Interviewer: The target is the glycan binding protein Y3-like domain-containing protein from leotiomyceta.

Its sequence, possibly a single domain, is: MHFSTFLIAAIALCATSASGKCFQTGKNWGDHAEAKKQLANACNELKGTYHPRQIAARCRYNSPGQVSYIFEIENYNSGDAQIPQDECERNLGAQIDNCGHGGEATHAGVRFRADPNKGSC

The starting minibinder is: VVLNLPAEGPYAPAVEFFRRTLARLRAESGDPDDDVAVLREAIRRLRAYMKEHGIEPSPAFTFTD

Predicted structure:
Amino acid sequence: MHFSTFLIAAIALCATSASGKCFQTGKNWGDHAEAKKQLANACNELKGTYHPRQIAARCRYNSPGQVSYIFEIENYNSGDAQIPQDECERNLGAQIDNCGHGGEATHAGVRFRADPNKGSC
Amino acid sequence: VVLNLPAEGPYAPAVEFFRRTLARLRAESGDPDDDVAVLREAIRRLRAYMKEHGIEPSPAFTFTD
């Protein structure tokens, strides 16, 4: 189903690259290195096999920064998806790197959402 | 907050309820700064849903608020 219909255009290019969104408001990540460290910890728990429609999330807390992070993964495929540590870190980390207030993106039918929040978990 | 909800067997309706509820609460919140509170509320409603429908907890279907 998809995006191939943008033939006129070279503008069709946007259809295939529109796999995610940055949130426009809210808390920013602050220290990216700390957010990435907490992401690695979250991914240790989030990695693994996701059955169809399975959703998992972890909250991590940066006490000095008074910011918490929700990292969320959901499998939209009709079959199992394998999400190893490096893929978890890469796809959620892209939201830290590319989206100043957090964001979400879908890769191969798996949704990755990362969101910084005020306060603790 | 810990969440791992495989949509298998008797849990499929509960996961569907949770997903619809979470999406609605997020839309109503409008502010990503509320995401922890919104997720907690969705979990509270999931817990109530499971009680109402006699869906038993299991080790593979985990959530804490």

All structures and binding effects here are computed estimates, untested by experiment.

The first step makes A7V in a binder loop and V36F and R40H in helix 2. A7 rests against the target's R53, V36 against its I70, N117 and C121, and R40 hydrogen-bonds to the C121 backbone. Is this likely to hurt the interaction?

Designer: Yes, it is predicted to hurt badly. The binder has no reliable placement, so I can't describe new contacts. Phenylalanine may be too bulky for the space valine fills, but any of the three could be responsible. The starting design remains our reference, the best so far, on which each step builds.

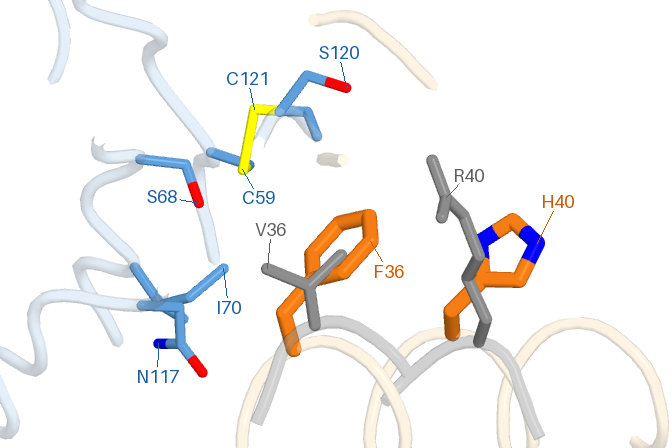
V36F and R40H near the target's I70, N117 and C121, with old side chains in gray, new ones in orange and target residues in blue. The close-ups each come from a single predicted structure, whose polar contacts are dashed; a bond that most other predictions lack is treated as absent in the text.

Interviewer: The binder's loop residue D34 only grazes the target's N117. Is D34N likely to strengthen binding?

Designer: No, it is predicted to be neutral, and it isn't kept. Asparagine grazes N117 too, suggesting the charge matters little here. Elsewhere, the binder's E16 loses a salt bridge to the target's R53 at no evident cost.

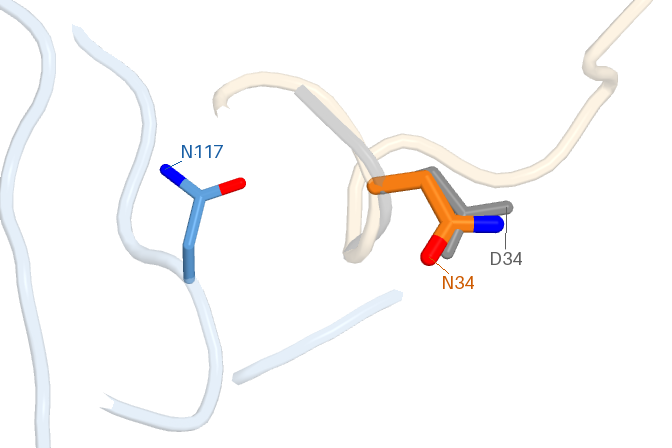
D34N beside the target's N117.

Interviewer: Now D34N comes with R40K, at the residue bonding to the target's C121, and A60P, in a loop with no lasting target contact. Is binding tightened or loosened?

Designer: Tightened, by the look of the prediction, and this becomes the reference. Lysine keeps the C121 bond. The binder's D31 gains a hydrogen bond to the target's T25, and its V1 settles against the target's C59, while some contacts fade, including the E16 salt bridge. D34N was neutral alone, but I can't separate the other two from an effect of the combination.

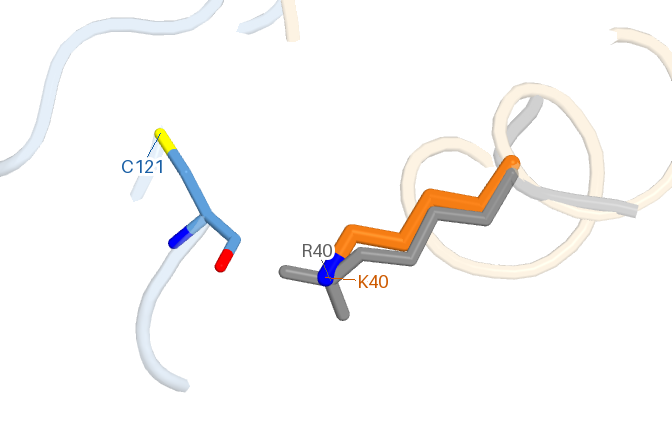
R40K beside the target's C121.

Interviewer: Next are L3I in the binder's strand and P32S and S58T in loops. L3 lies against the target's A57 and bonds through its backbone to A57 and R58. P32 touches the target's F23 and D115, and S58 has no regular partner. How does recognition change?

Designer: Predicted recognition improves, and all three enter the reference. I3 keeps those contacts and adds the target's A56. S32 hydrogen-bonds to the target's T25 backbone, while the binder's D31 lets go of T25. Branched isoleucine suits strands and serine offers a hydroxyl, so either might contribute.

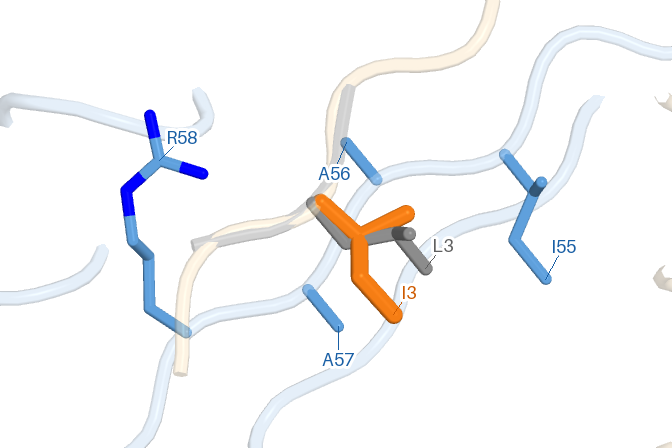
L3I alongside the target's I55, A56, A57 and R58.

Interviewer: V15, in the binder's helix 1, just brushes the target's R53 and I55. Could you tell me whether V15T is likely to hurt?

Designer: No, the modelled interaction stays about the same, and the reference stands. Threonine has much the same shape and makes equally faint contact, which probably explains the tolerance.

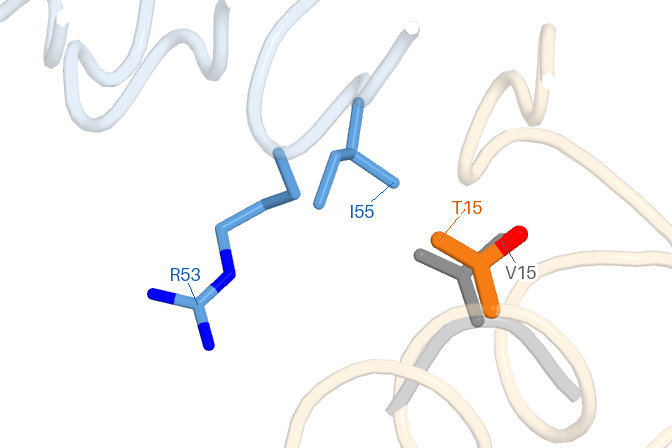
V15T near the target's R53 and I55.

Interviewer: K51, in the binder's helix 2, makes no sustained contact with the target. Is K51R likely to strengthen binding?

Designer: No, it computes as neutral and is left behind. Arginine doesn't engage the target either, and exchanging positive side chains outside the interface presumably changes little.

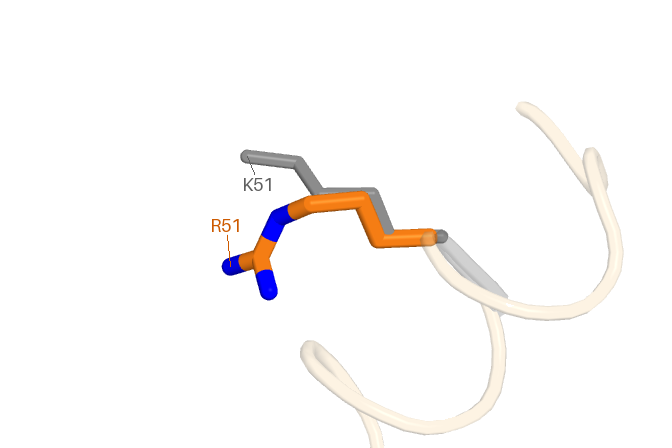
K51R, with no target residue near enough to show.

Interviewer: The binder's K40 hydrogen-bonds to the backbone of the target's C121. With K40N, is binding tightened or loosened?

Designer: Loosened, according to the prediction, so lysine stays. Asparagine has no steady hold on the target. It is shorter and uncharged, and I infer that losing the bond is costly when nothing else changes to make up for it.

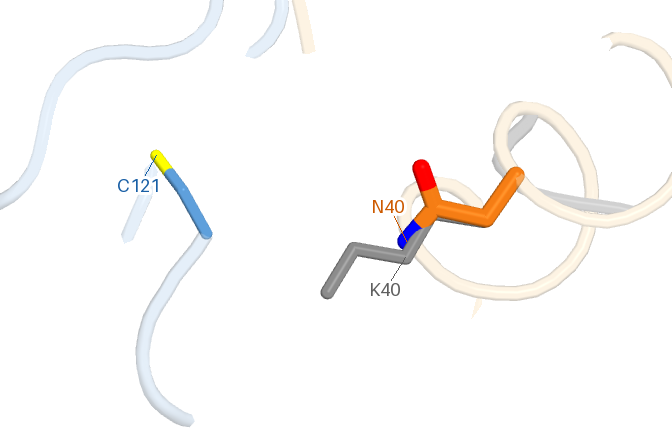
K40N near the target's C121.

Interviewer: Take V2Q, L22R and K40F together. The binder's strand residue V2 leans on the target's R58, L22 in helix 1 skims the target's E72, and K40 has its C121 bond. How do they alter recognition?

Designer: Predicted recognition worsens sharply, and none is kept. Yet Q2 hydrogen-bonds to R58, R22 forms a salt bridge with E72, and F40 lies against C121. Possible costs are the lost lysine bond and R22's closeness to the target's positive R113, which the binder's R26 no longer rests against. New contacts alone don't guarantee a gain.

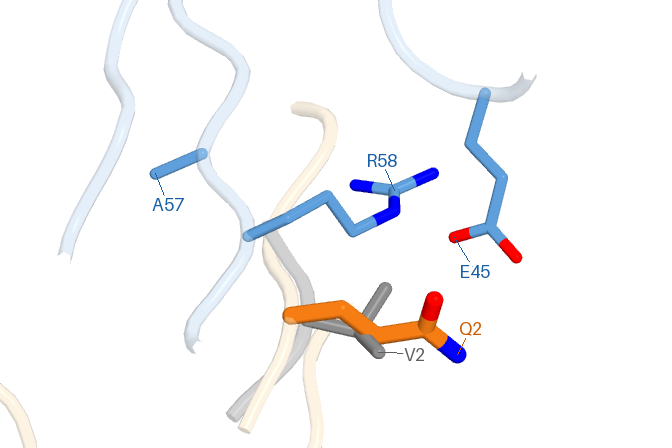
V2Q with the target's E45, A57 and R58.

Interviewer: The binder's loop residue D33 sits against the target's G26 and K27 and hydrogen-bonds to the K27 backbone. Is D33E likely to hurt?

Designer: No, the interaction is expected to stay about the same, and the reference is unchanged. The longer glutamate only brushes the target's T25, G26 and N117, while the binder's S32 gains contact with the target's F23. That suggests aspartate's contacts are dispensable.

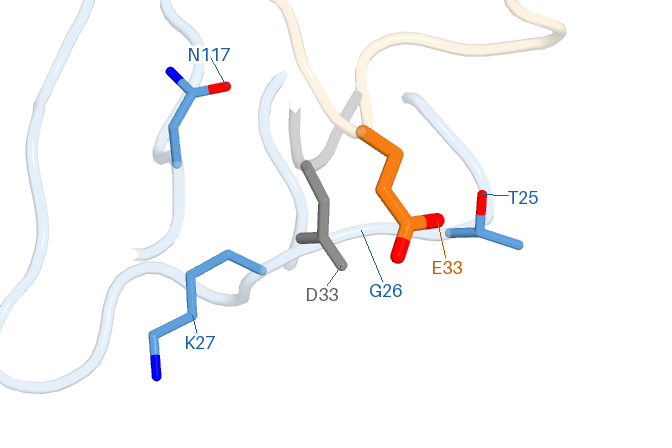
D33E near the target's T25, G26, K27 and N117.

Interviewer: Now N4M, R19Y and N34T. The binder's strand residue N4 hydrogen-bonds to the target's Q54. R19, in helix 1, forms a salt bridge with the target's E74 and lies against its R53, and N34 skims its N117. Are these likely to strengthen binding?

Designer: No, they are predicted to weaken it greatly and are dropped. No dependable bound arrangement emerges. Methionine can't reproduce asparagine's hydrogen bonding, nor tyrosine the salt bridge, so those losses are plausible causes, though neither is isolated.

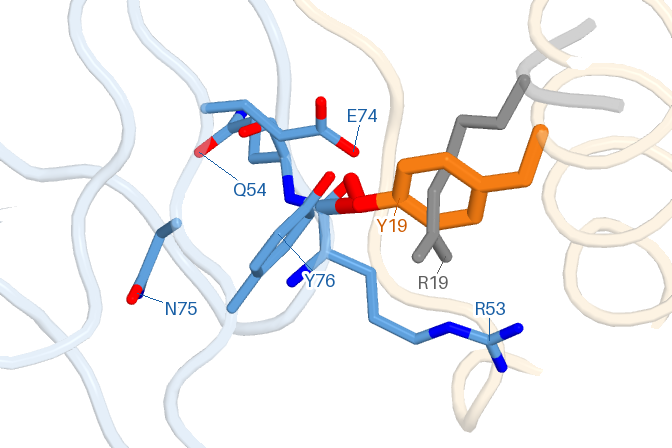
R19Y among the target's R53, Q54, E74 and Y76.

Interviewer: The binder's L5 pairs backbones with the target's I55 and rests on it, and G30, in a loop, grazes the target's T25. D35, in helix 2, forms a salt bridge with the target's R113, sits near its negative D115 and bonds through the backbone to its N117. With L5M, G30S and D35H, is binding tightened or loosened?

Designer: Seemingly neither, in the prediction, so the reference holds. M5 preserves the I55 contacts, and the S30 backbone bonds to T25. H35 keeps the N117 bond and trades the salt bridge for a hydrogen bond to D115. Losing an attraction and a repulsion together may roughly balance.

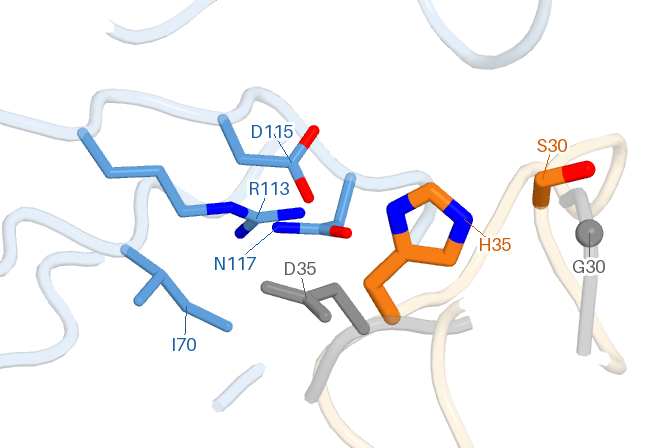
D35H and G30S, with the target's I70, R113, D115 and N117.

Interviewer: Then come V15L, N34D and K40M. The binder's V15 lightly touches the target's R53 and I55, N34 brushes its N117, and K40 bonds to its C121. What happens to recognition?

Designer: It is predicted to worsen greatly, with no trustworthy placement of the binder, so these are discarded. Methionine can't donate lysine's hydrogen bond, although the larger leucine or the restored negative charge could also matter.

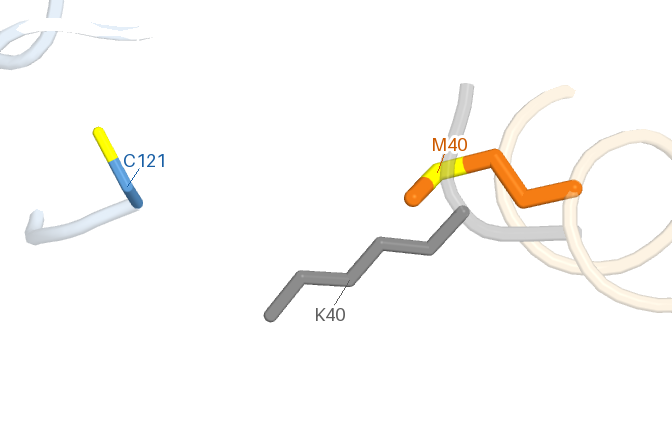
K40M near the target's C121, with the variant laid onto the earlier design's pose.

Interviewer: The binder's V2 leans on the target's R58, N4 bonds to its Q54, and S32 to its T25 backbone. Would V2I, N4H and S32E be likely to hurt?

Designer: Yes, severely in the prediction, and the reference stays. Only glancing contacts remain at these positions: I2 with the target's E45 and A57, H4 with its Q54 and A56, and E32 with its T25. Larger side chains may fit poorly in the strand, the loop or both.

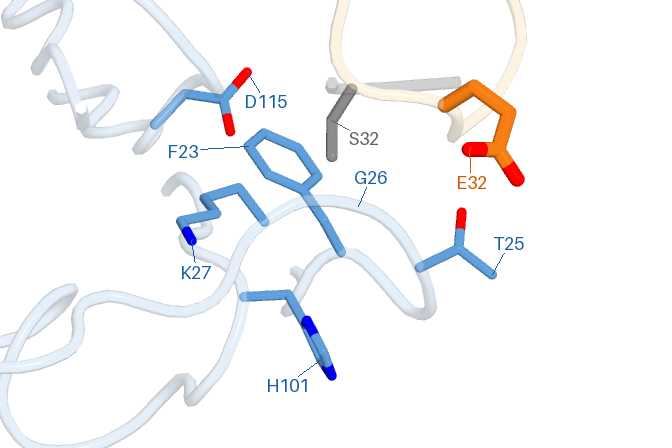
S32E near the target's F23, T25, G26 and D115.

Interviewer: The binder's I3 lies along the target's A56 and A57, G30 grazes its T25, and K40 holds its C121 backbone. Are I3M, G30L and K40G likely to strengthen binding?

Designer: No, the modelled effect is about neutral, and they aren't adopted. L30 and G40 have no lasting target contact. M3 keeps the strand's backbone bonds and also reaches the target's I55, while the binder's D33 gains a backbone bond with the target's K118. Such gains may offset the missing lysine, whose bond is evidently not always required.

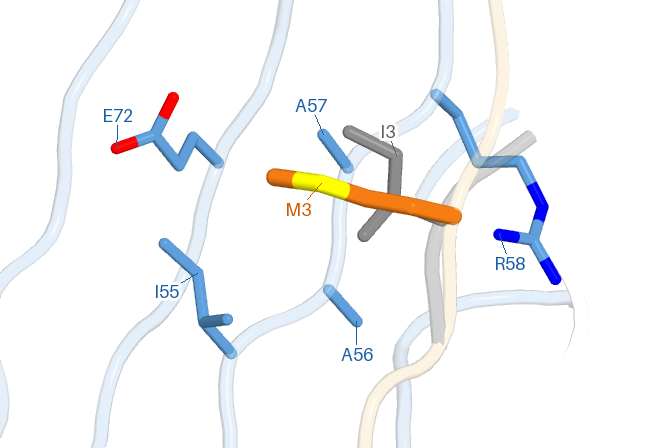
I3M with the target's I55, A56, A57 and R58.

Interviewer: Consider R19N, R26A and D33E. The binder's R19 and R26, both in helix 1, form salt bridges with the target's E74 and E72 respectively, and D33 contacts its G26 and K27. Is binding tightened or loosened?

Designer: Greatly loosened, as computed, so the reference stands. The binder finds no convincing position on the target. Since D33E alone was neutral, suspicion falls on removing the arginines and their salt bridges, though I can't say which matters more.

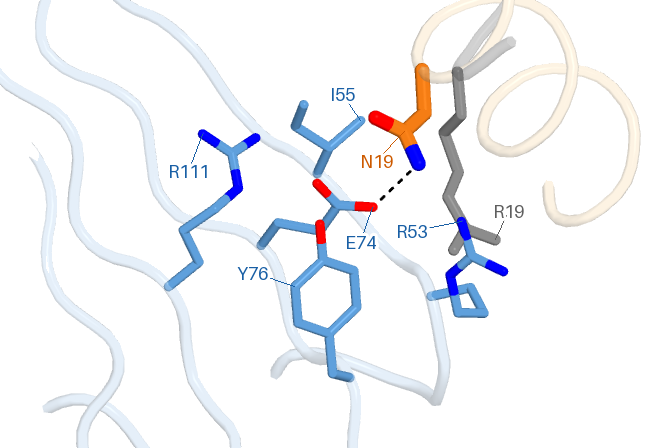
R19N near the target's R53, I55, E74 and R111.

Interviewer: Next are V1A, E8K and D35L. The binder's terminal V1 touches the target's C59 and pairs with its backbone. E8, in a loop, hydrogen-bonds to the target's H51, and D35 bridges to its R113. How is recognition altered?

Designer: Modelled recognition worsens, and none carries forward. A1 keeps the backbone bond but loses the packing, K8 touches H51 without the hydrogen bond, and L35 rests on the target's D115 with no salt bridge. Unlike histidine, leucine offers no replacement hydrogen bond. Any of these losses might contribute.

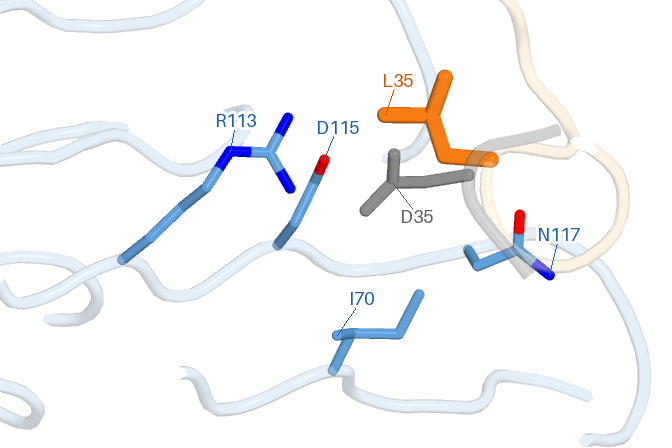
D35L among the target's I70, R113, D115 and N117.

Interviewer: The binder's loop residue D31 now only skims the target's G26. Is D31N likely to do harm?

Designer: No, the predicted interaction is much the same, and aspartate stays. Asparagine makes faint contact with the target's T25 and G26, so the charge seems unimportant in this setting.

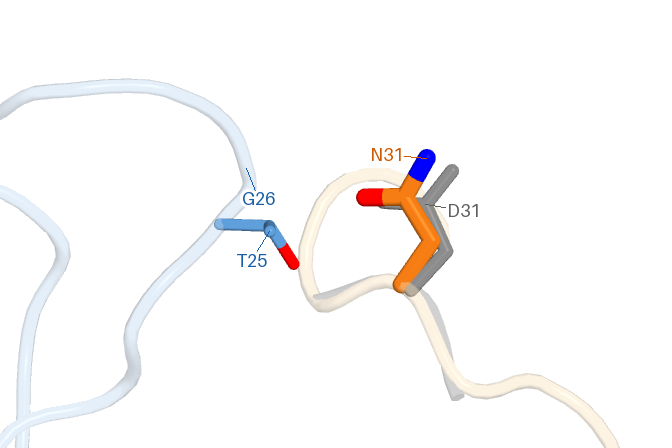
D31N beside the target's T25 and G26.

Interviewer: The binder's loop residue P6 rests on the target's Q54, and E8 bonds to its H51. R26 bridges to the target's E72, close to its positive R111 and R113. Are P6H, E8Q and R26Y likely to strengthen binding?

Designer: No, they are predicted to be about neutral and aren't kept. H6 still rests on Q54, and Q8 still bonds to H51. Y26 hydrogen-bonds to E72 and lies against it and R113. Tyrosine may compensate for the salt bridge by keeping E72 engaged while easing repulsion.

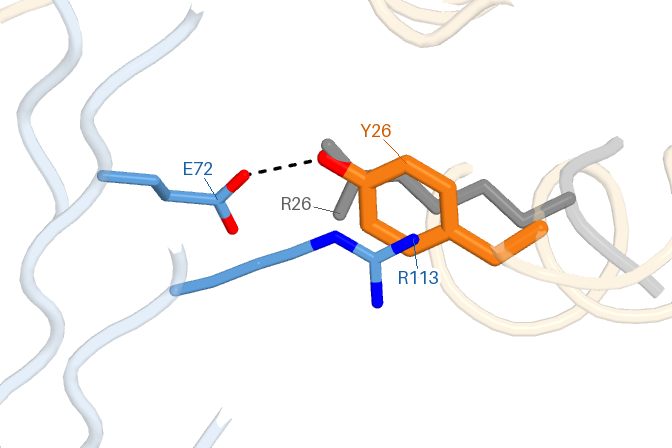
R26Y with the target's E72 and R113.

Interviewer: Back to the binder's D33, which lies against the target's G26 and K27 and bonds to the K27 backbone. With D33G, is binding tightened or loosened?

Designer: Tightened, by the look of the prediction, making this the reference. Glycine itself only grazes the target's N117, but its neighbours engage: D31 settles on the target's T25, the S32 backbone bonds to T25, and N34 rests on N117. Glycine's backbone freedom probably lets the loop seat better, which glutamate wouldn't offer.

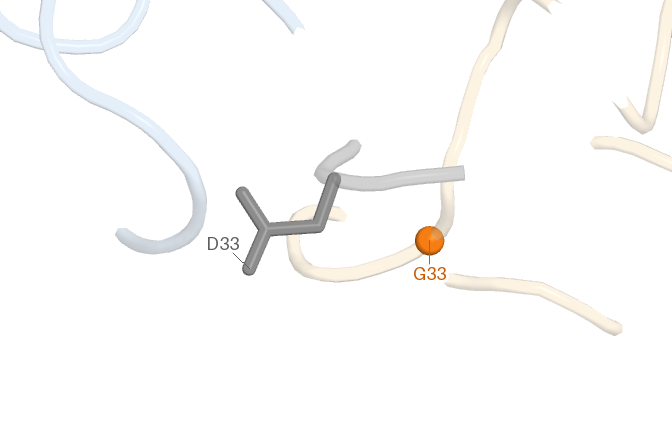
D33G, with the old binder laid onto the new pose and no target residue near enough to show.

Interviewer: Which design is best overall?

Designer: This one, carrying L3I, P32S, D33G, D34N, R40K, S58T and A60P. It is predicted to bind far better than the starting design, with a confidently modelled interface.

Its sequence is: VVINLPAEGPYAPAVEFFRRTLARLRAESGDSGNDVAVLKEAIRRLRAYMKEHGIEPTPPFTFTD

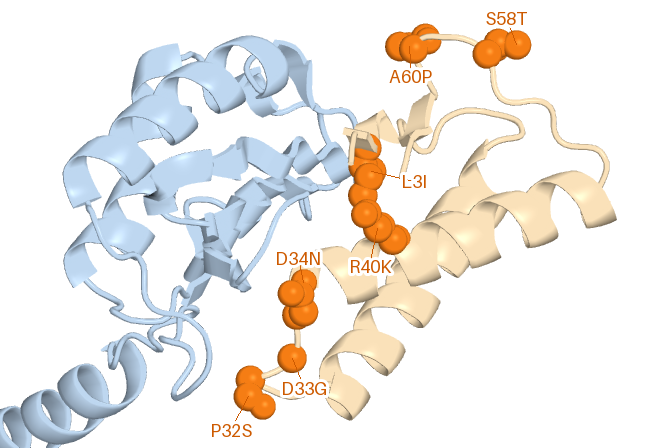
The whole final complex, with the target in pale blue, the binder in pale orange and side chains that differ from the start as orange spheres.

Interviewer: What does this target want from a binder?

Designer: The predictions favor an extended start whose positions 1, 3 and 5 pair backbones with the target's C59, A57 and I55 and carry hydrophobic side chains. Nearby, they favor the binder's V2 against the target's R58, N4 bonded to its Q54, and glutamate or glutamine at position 8 for its H51.

In the binder's helices, they favor R19 facing the target's E74 and a partner for its E72 at position 26, arginine or perhaps tyrosine. The binder's V36 and L39 cover the target's I70, position 35 appears to suit aspartate or histidine, and a long donor such as lysine at 40 reaches the target's C121, a useful but not indispensable bond. In the connecting loop, they favor glycine at 33 beside a small serine at 32.

They argue against removing both helix 1 arginines or giving up the position 40 bond without compensation. Bulk at binder positions 2, 4, 32 and 36, and added positive charge near the target's R113, also look best avoided, though those warnings come only from combined mutations.